# Tuning a helical minibinder against an HNH motif protein

The starting design is a 78-residue minibinder that lays two helices and their connecting loop against its target, an HNH endonuclease signature motif containing protein from Actinomycetes.

Target sequence: MEAGYRCAIPVCRNHPAEVDHIDDWATVKEHRFENLIALCPTCHARKGNKPGQIDRKALRGYKANLGRLNMLYGDMERRMLEEFAERRSAGEPVGEIRIPFYLSFMVSNLVKDGYLHIVTESFGAVFSGPTPIGYGLTEAGIALVDAMIAAEPVGGGNEGADIPEFPE

Starting design: MAYTKEERRALKRASRILFREKDDYLQDFIKLAAKFPWDGNQPIFDTEEQAEEYYRQRAELHAIDNAWRAVRDLRLAR

The predicted pose of the binder on its target:
Amino acid sequence: MEAGYRCAIPVCRNHPAEVDHIDDWATVKEHRFENLIALCPTCHARKGNKPGQIDRKALRGYKANLGRLNMLYGDMERRMLEEFAERRSAGEPVGEIRIPFYLSFMVSNLVKDGYLHIVTESFGAVFSGPTPIGYGLTEAGIALVDAMIAAEPVGGGNEGADIPEFPE
Amino acid sequence: MAYTKEERRALKRASRILFREKDDYLQDFIKLAAKFPWDGNQPIFDTEEQAEEYYRQRAELHAIDNAWRAVRDLRLAR
């Protein structure tokens, strides 16, 4: 994490995000980690139970997914999933994401878990940048990204919502 | 056999430390790799020192990434 907190909403991810309560303090009467989420001002203003708003169930889903993905995948893997989610949420084809070949090992868990597959290997042997490798989503990868967007559970188990990093 | 709460916390802390270190190594390595011209999968070096630095940083990034993934695997095994 380069700077500050990002919004927990997958297609937003804006800075600065503020720590917020999922349930109002007056109702829960405690500041537990499971009741805290980072939201940017725009997504914070969208909290509510009306159409077009983000309800408490969805907020819990996004937080749980963020914690799970932070446990399972590295920064490059998570950034790839976020880019695919952004494309899919915008109604665009998911396509492929290309990275230099020497970084391919850093997305290895997404490939091993069956969410990515290689779609393009460049054979342009020229005196220019490193050979790119293109990755696309499998059917399981599309389902994962759709679950991220919909605040539905990703992967197995529901433990381990990641603790936001705060100065202690 | 499940981990205790204290063991899970320790593994989570280790994962965080390795994640931050890996990101630092990654940023340094990307900057270095961008300095060279490339012939497909082969960087072109002007000096032996450049080659030694490139392969050293690449190996260091691989090692820290493998360490992070090993901790991830431990957290999943329970």
């Amino acid at each position: 994490m380069e700077a500050g907190y990002r919004c927990a909403i997958p297609v937003c991810r804006n800075h600065p995000a503020e720590v917020d309560h999922i349930d109002d303090w007056a109702t829960v009467k405690e500041h537990r980690f499971e009741n805290l989420i980072a939201l940017c001002p725009t997504c914070h203003a969208r909290k509510g139970n009306k159409p077009g708003q983000i309800d408490r169930k969805a907020l819990r889903g996004y937080k749980a997914n963020l914690g799970r993905l932070n446990m399972l995948y590295g920064d490059m893997e998570r950034r790839m999933l976020e880019e695919f989610a952004e494309r899919r949420s915008a109604g665009e084809p998911v396509g492929e994401i290309r990275i230099p070949f020497y970084l391919s090992f850093m997305v290895s868990n997404l490939v091993k878990d069956g969410y990515l597959h290689i779609v393009t290997e460049s054979f342009g042997a020229v005196f220019s940048g490193p050979t790119p490798i293109g990755y696309g989503l499998t059917e399981a990868g599309i389902a994962l990204v759709d679950a991220m967007i919909a605040a539905e559970p990703v992967g197995g188990g529901n433990e381990g919502a990641d603790i936001p990093e705060f100065p202690e | 056999m499940a981990y205790t709460k204290e063991e899970r916390r320790a593994l989570k802390r280790a994962s965080r430390i390795l994640f931050r270190e890996k990101d630092d190594y990654l940023q340094d390595f990307i900057k270095l790799a961008a300095k060279f011209p490339w012939d497909g999968n082969q960087p072109i070096f002007d000096t032996e020192e450049q080659a030694e630095e490139y392969y050293r940083q690449r190996a260091e990034l691989h090692a820290i990434d493998n360490a992070w993934r090993a901790v991830r695997d431990l957290r999943l095994a329970r």

Helix 1 rests on target M76, Y102, L103 and M106. The loop covers target F101 and hydrogen-bonds with target S128 and T131. Helix 2 runs from target F105 toward L72 and D113. All structures and effects on binding here are computed, not measured. Each candidate mutates the working design, the best binder so far; residues belong to the binder unless labelled as the target's.

## 1. G40D/W68L/R78T

G40 hydrogen-bonds to target T131, W68 lies against target Y73 and G74, and R78 grazes target E159. Honestly, this mutant looks like a large predicted step backward. No reliable pose emerges. Losing the broad tryptophan ring may matter, but the mutations cannot be separated.

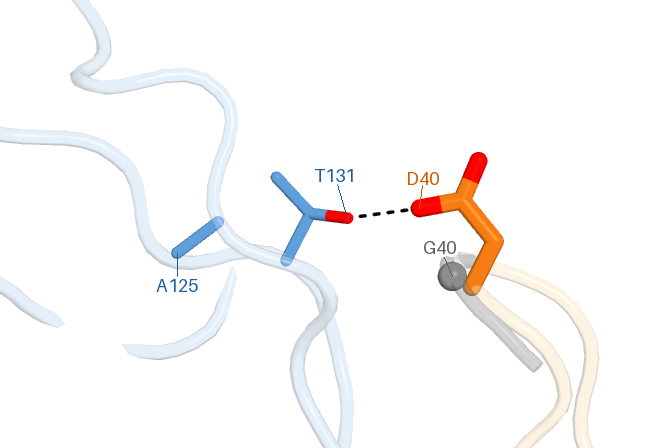
G40D beside target A125 and T131, with the old side chain gray, the new one orange and target residues blue. Each close-up shows one of several predicted models, with close polar atoms joined by dashes; the text counts only contacts that most of the models share.

## 2. K22S/L61M/R69P

K22 and L61 touch target M106, as does R69, which also bonds with target E77 and S108. These mutations weaken predicted binding. The binder sits differently: S22 loses contact and P69 meets target N70, G74 and D75. Proline, lacking a backbone NH, probably distorts helix 2.

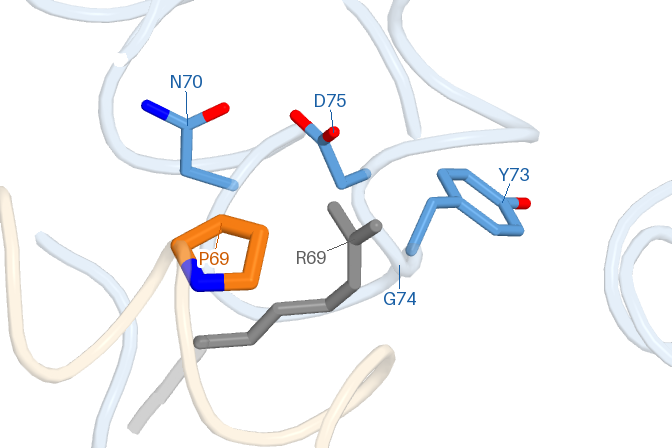
R69P near target N70, Y73, G74 and D75, with the old binder laid onto the new pose.

## 3. N41I/H62K/D65W

N41 touches target F101 and hydrogen-bonds to target T131; H62 and D65 meet target F105. This variant is expected to bind less tightly than the working design. I41 loses the hydrogen bond, while K62 keeps its contact. W65 spreads onto target G74, E77 and M106, possibly crowding L61, which loses target M106.

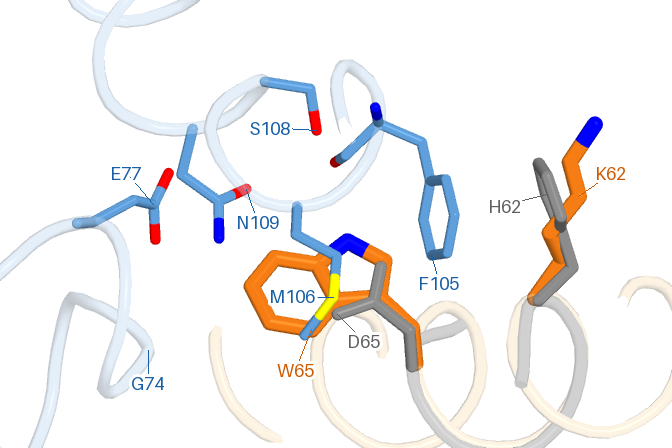
D65W and H62K with target G74, E77, F105 and M106.

## 4. Q27E/R75H/L76M

Q27 has no steady partner, while R75 and L76, late in helix 2, touch target M71 and L72 respectively. The prediction looks like a major setback. Without a dependable pose, contacts cannot explain it, though the shift toward negative charge may contribute.

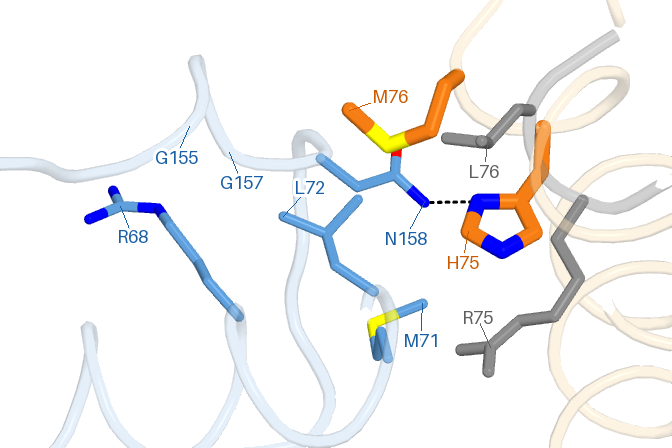
L76M and R75H near target R68, M71 and L72.

## 5. W38H/G40Y/L76I

W38 nestles among target F101, Y102, G129 and P130; G40 bonds to target T131, and L76 touches target L72. Together, the mutations lower computed affinity. H38 keeps only target G129 and P130, Y40 loses the backbone bonds, and I76 merely brushes its partner. The loop probably loses too much of its grip.

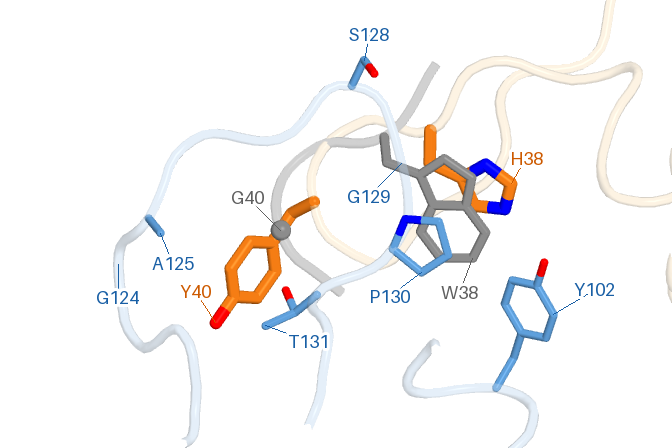
W38H and G40Y with target Y102, G129, P130 and T131.

## 6. R20P/D39E/R69Y

R20 and D39 lack steady contacts, whereas R69 forms a salt bridge with target E77. By prediction, this variant should bind less tightly than the working design. Its placement is uncertain; proline within helix 1 and a bulky ring at 69 are both plausible causes.

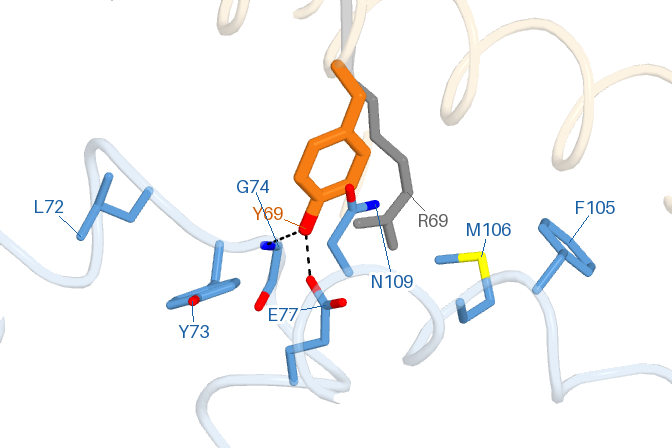
R69Y among target Y73, E77, M106 and N109.

## 7. W38Y/R69S/R78Q

W38 covers target F101 and Y102, R69 bonds with target E77, M106 and S108, and R78 skims target E159. Honestly, this mutant looks like a large predicted improvement, and it becomes the working design.

Y38 retains the tryptophan's packing partners, S69 hydrogen-bonds to target N109, and Q78 has no steady partner. D65 now also reaches target M106, and W68 reaches target L72. A small residue at 69 may let helix 2 settle better, although no single mutation can take the credit.

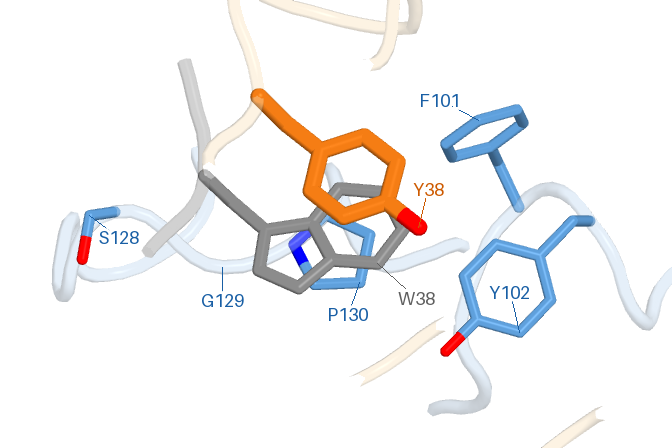
W38Y against target F101, Y102, G129 and P130.

## 8. R20H/N41K/L76R

R20 has no steady contact, N41 meets target F101 and T131, and L76 rests on target L72. These mutations strengthen predicted binding, and all are carried forward.

H20 remains unengaged. K41 and R76 keep those neighbours while adding salt bridges to target E121 and D113 respectively. Long basic side chains probably suit these sites because their carbon stems pack while their tips reach acids.

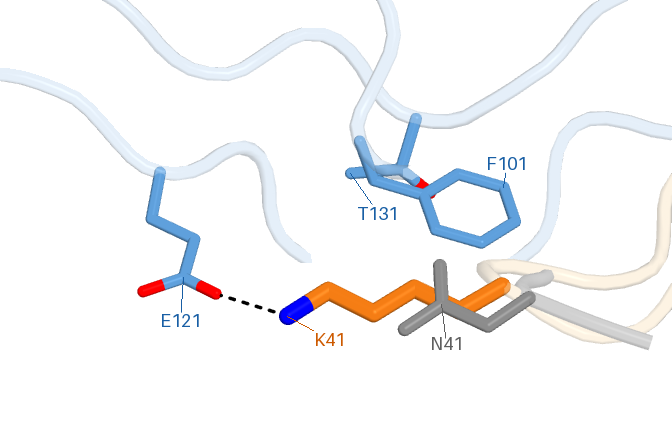
N41K with target F101, E121 and T131.

## 9. F29W/R72E/R76M

F29 lies on target Y102 and L103; R72 and R76 both touch target L72 and pair with target D113. This variant is expected to bind far less tightly than the working design. No trustworthy pose results. Removing both positive charges and placing an acid near target D113 is a likely cause.

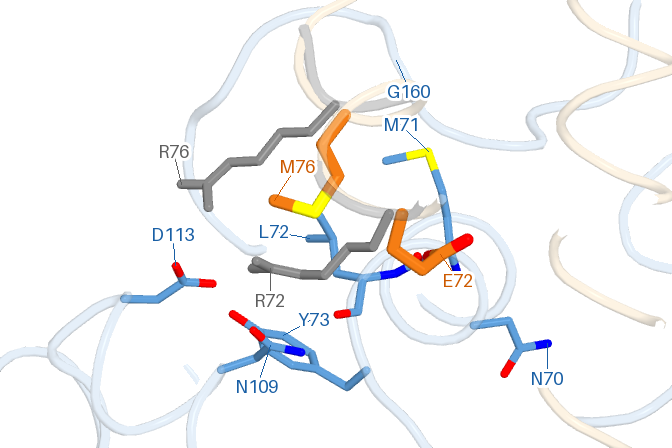
R72E and R76M near target L72, N109 and D113, with the variant laid onto the earlier pose.

## 10. K5R/K12G/P37E

Of the old residues, only K12 has a steady partner, target D162. In the prediction, this mutant looks like a wash, so the working design stays. G12 loses that contact, R5 makes none, and E37 just brushes target S128, suggesting that these positions contribute little.

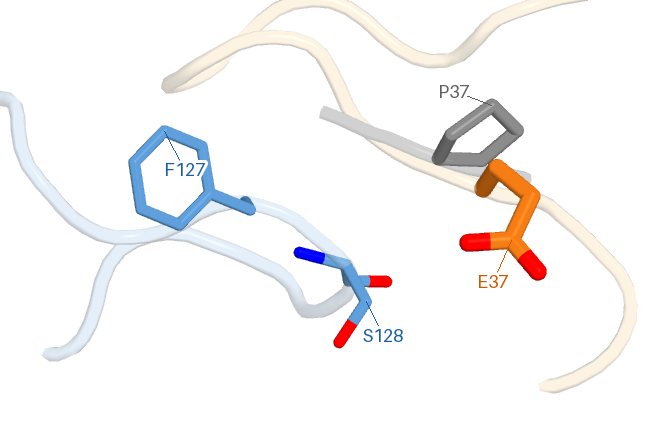
P37E beside target F127 and S128.

## 11. F29W/I30T/G40D

F29 touches target Y102 and L103, I30 touches target L103, and G40 bonds to target T131. The mutations leave predicted binding about as is and are not kept.

W29 hydrogen-bonds to the backbone of target Y102, and D40 bonds to target T131, perhaps offsetting thinner packing at T30 and L26. Since F29W and G40D are tolerated here, suspicion in candidates 9 and 1 shifts toward their companion mutations.

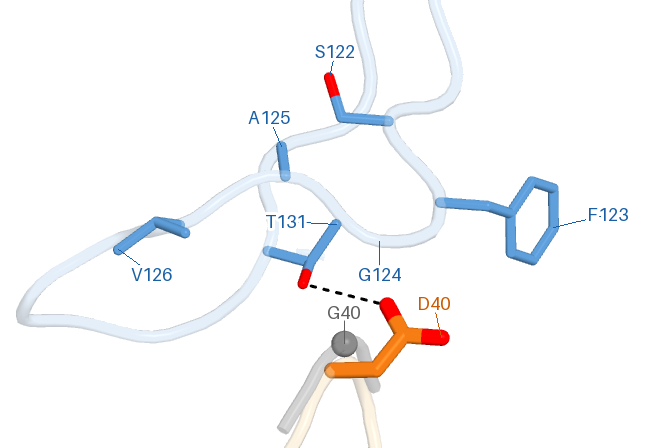
G40D near target F123, A125 and T131.

## 12. K12R/L26P/S69M

K12 touches target D162, L26 sits against target M76 and M106, and S69 bonds to target N109. By prediction, this variant should bind far less tightly than the working design. It finds no convincing pose. Proline probably disrupts helix 1 at a hydrophobic contact, and methionine cannot replace serine's hydroxyl.

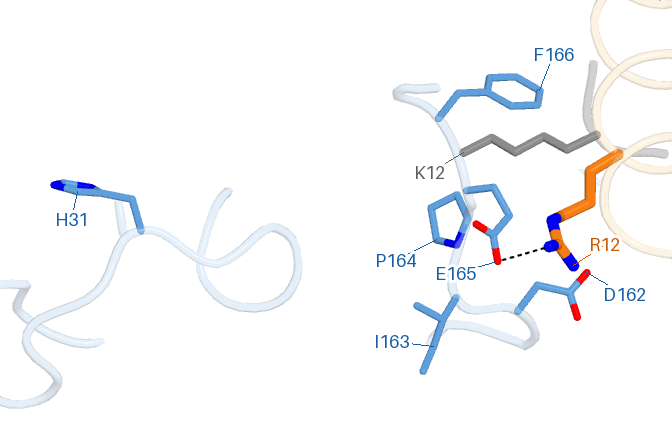
K12R near target D162, I163 and E165.

## 13. F19L/I44W/R75M

F19 covers target G74, D75 and R78; I44 has no steady partner; R75 touches target M71 and pairs with target D162. This mutant looks like a step backward in predicted binding. L19 only grazes the surface, W44 stays unengaged, and M75 keeps the packing without the salt bridge. K41 also loses its bridge, and these losses probably add up.

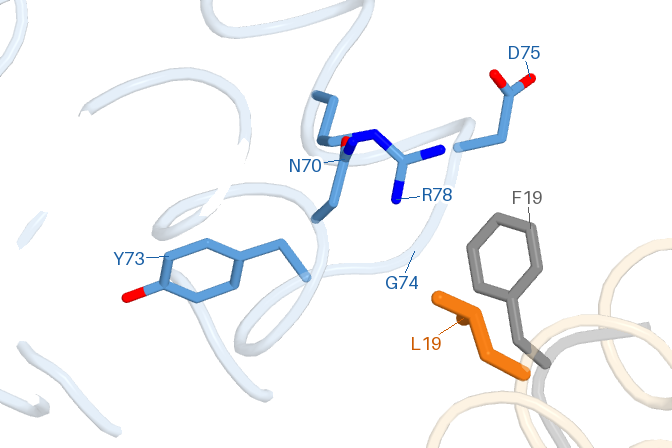
F19L with target Y73, G74, D75 and R78.

## 14. D23Q/A34K/D65N

D23 sits near the like-charged target D75, A34 skims target Y102, and D65 lies on target F105 and M106. These mutations strengthen computed binding and enter the working design.

Q23 removes the charge repulsion, N65 adds a hydrogen bond to the backbone of target F105, and K34 remains marginal. Swapping acids for neutral amides plausibly outweighs the reduced packing of F19 and the loss of K41's salt bridge.

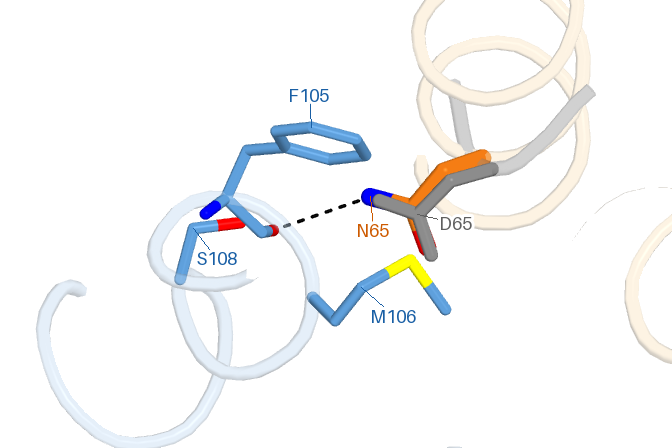
D65N with target F105, M106 and S108.

## 15. A33L/L61E/N65R

A33 touches target Y102, while L61 and N65 cover target F105 and M106. This variant is expected to bind much more weakly than the working design. Its pose is unresolved, but charges on a hydrophobic patch are probably costly, and L33 may be too large.

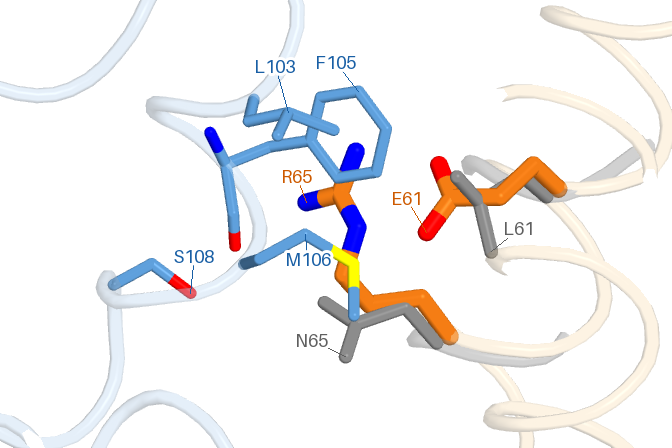
N65R and L61E near target L103, F105 and M106, with the variant laid onto the earlier pose.

## 16. H20G/L26R/R76K

H20 has no steady partner, L26 meets target M76 and M106, and R76 engages target L72 and D113. Honestly, the prediction looks like a large step backward. No reliable pose appears. Burying arginine against methionines is a likely penalty, and glycine may loosen helix 1.

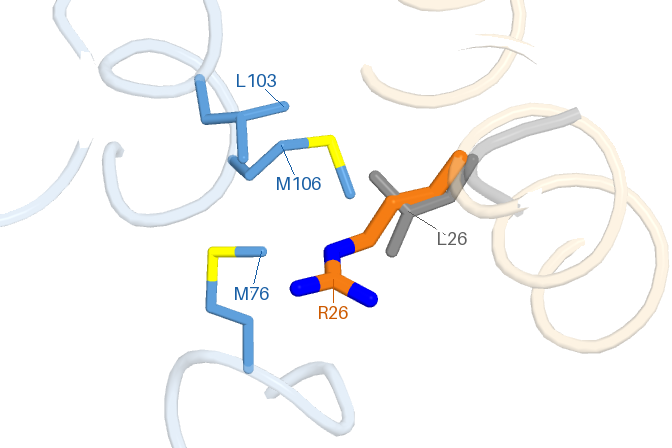
L26R near target M76, L103 and M106, with the variant laid onto the earlier pose.

## 17. F19L/L26R/R75K

F19 touches target D75, L26 meets target M76 and M106, and R75 engages target M71 and D162. These mutations sharply weaken predicted binding, again without a dependable pose. L26R recurs with different companions, which supports, without proving, a need for a nonpolar side chain there.

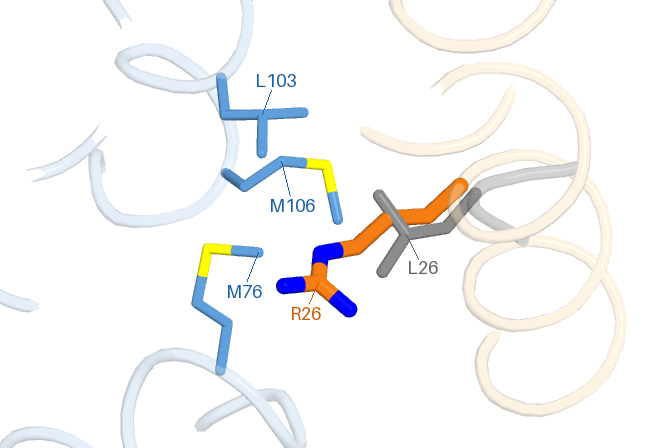
L26R beside target M76, L103 and M106, with this variant overlaid on the earlier pose.

## The final design

Candidate 14 is the best overall, with predicted binding far better than the start and a confidently modelled interface. It carries R20H/D23Q/A34K/W38Y/N41K/D65N/R69S/L76R/R78Q.

Final sequence: MAYTKEERRALKRASRILFHEKQDYLQDFIKLAKKFPYDGKQPIFDTEEQAEEYYRQRAELHAINNAWSAVRDLRRAQ

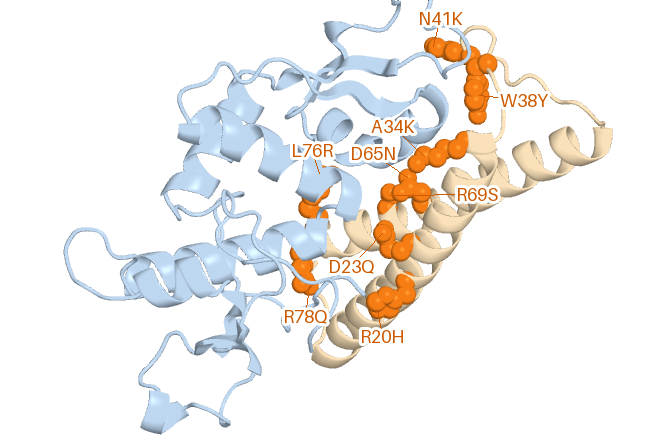
The whole final complex, with the target pale blue, the binder pale orange and side chains that differ from the start as orange spheres.

## What this target wants

The predictions favor nonpolar side chains at binder positions 26, 29, 30, 33 and 61, covering target M76, Y102, L103, F105 and M106. In the loop, they favor tyrosine at 38, lysine at 41 and backbone bonding from 40 to target T131. Aromatic F19 and W68 persist beside the target's L72 to D75 stretch.

Around this core, they favor neutral amides at 23 and 65, a small hydrogen-bonding residue at 69, and arginines at 72, 75 and 76 facing target D113 and D162. They disfavor prolines in the helices, charge at 26 or 61, bulk at 65 and loss of those arginines. Because the mutations always come in groups, each preference remains an inference.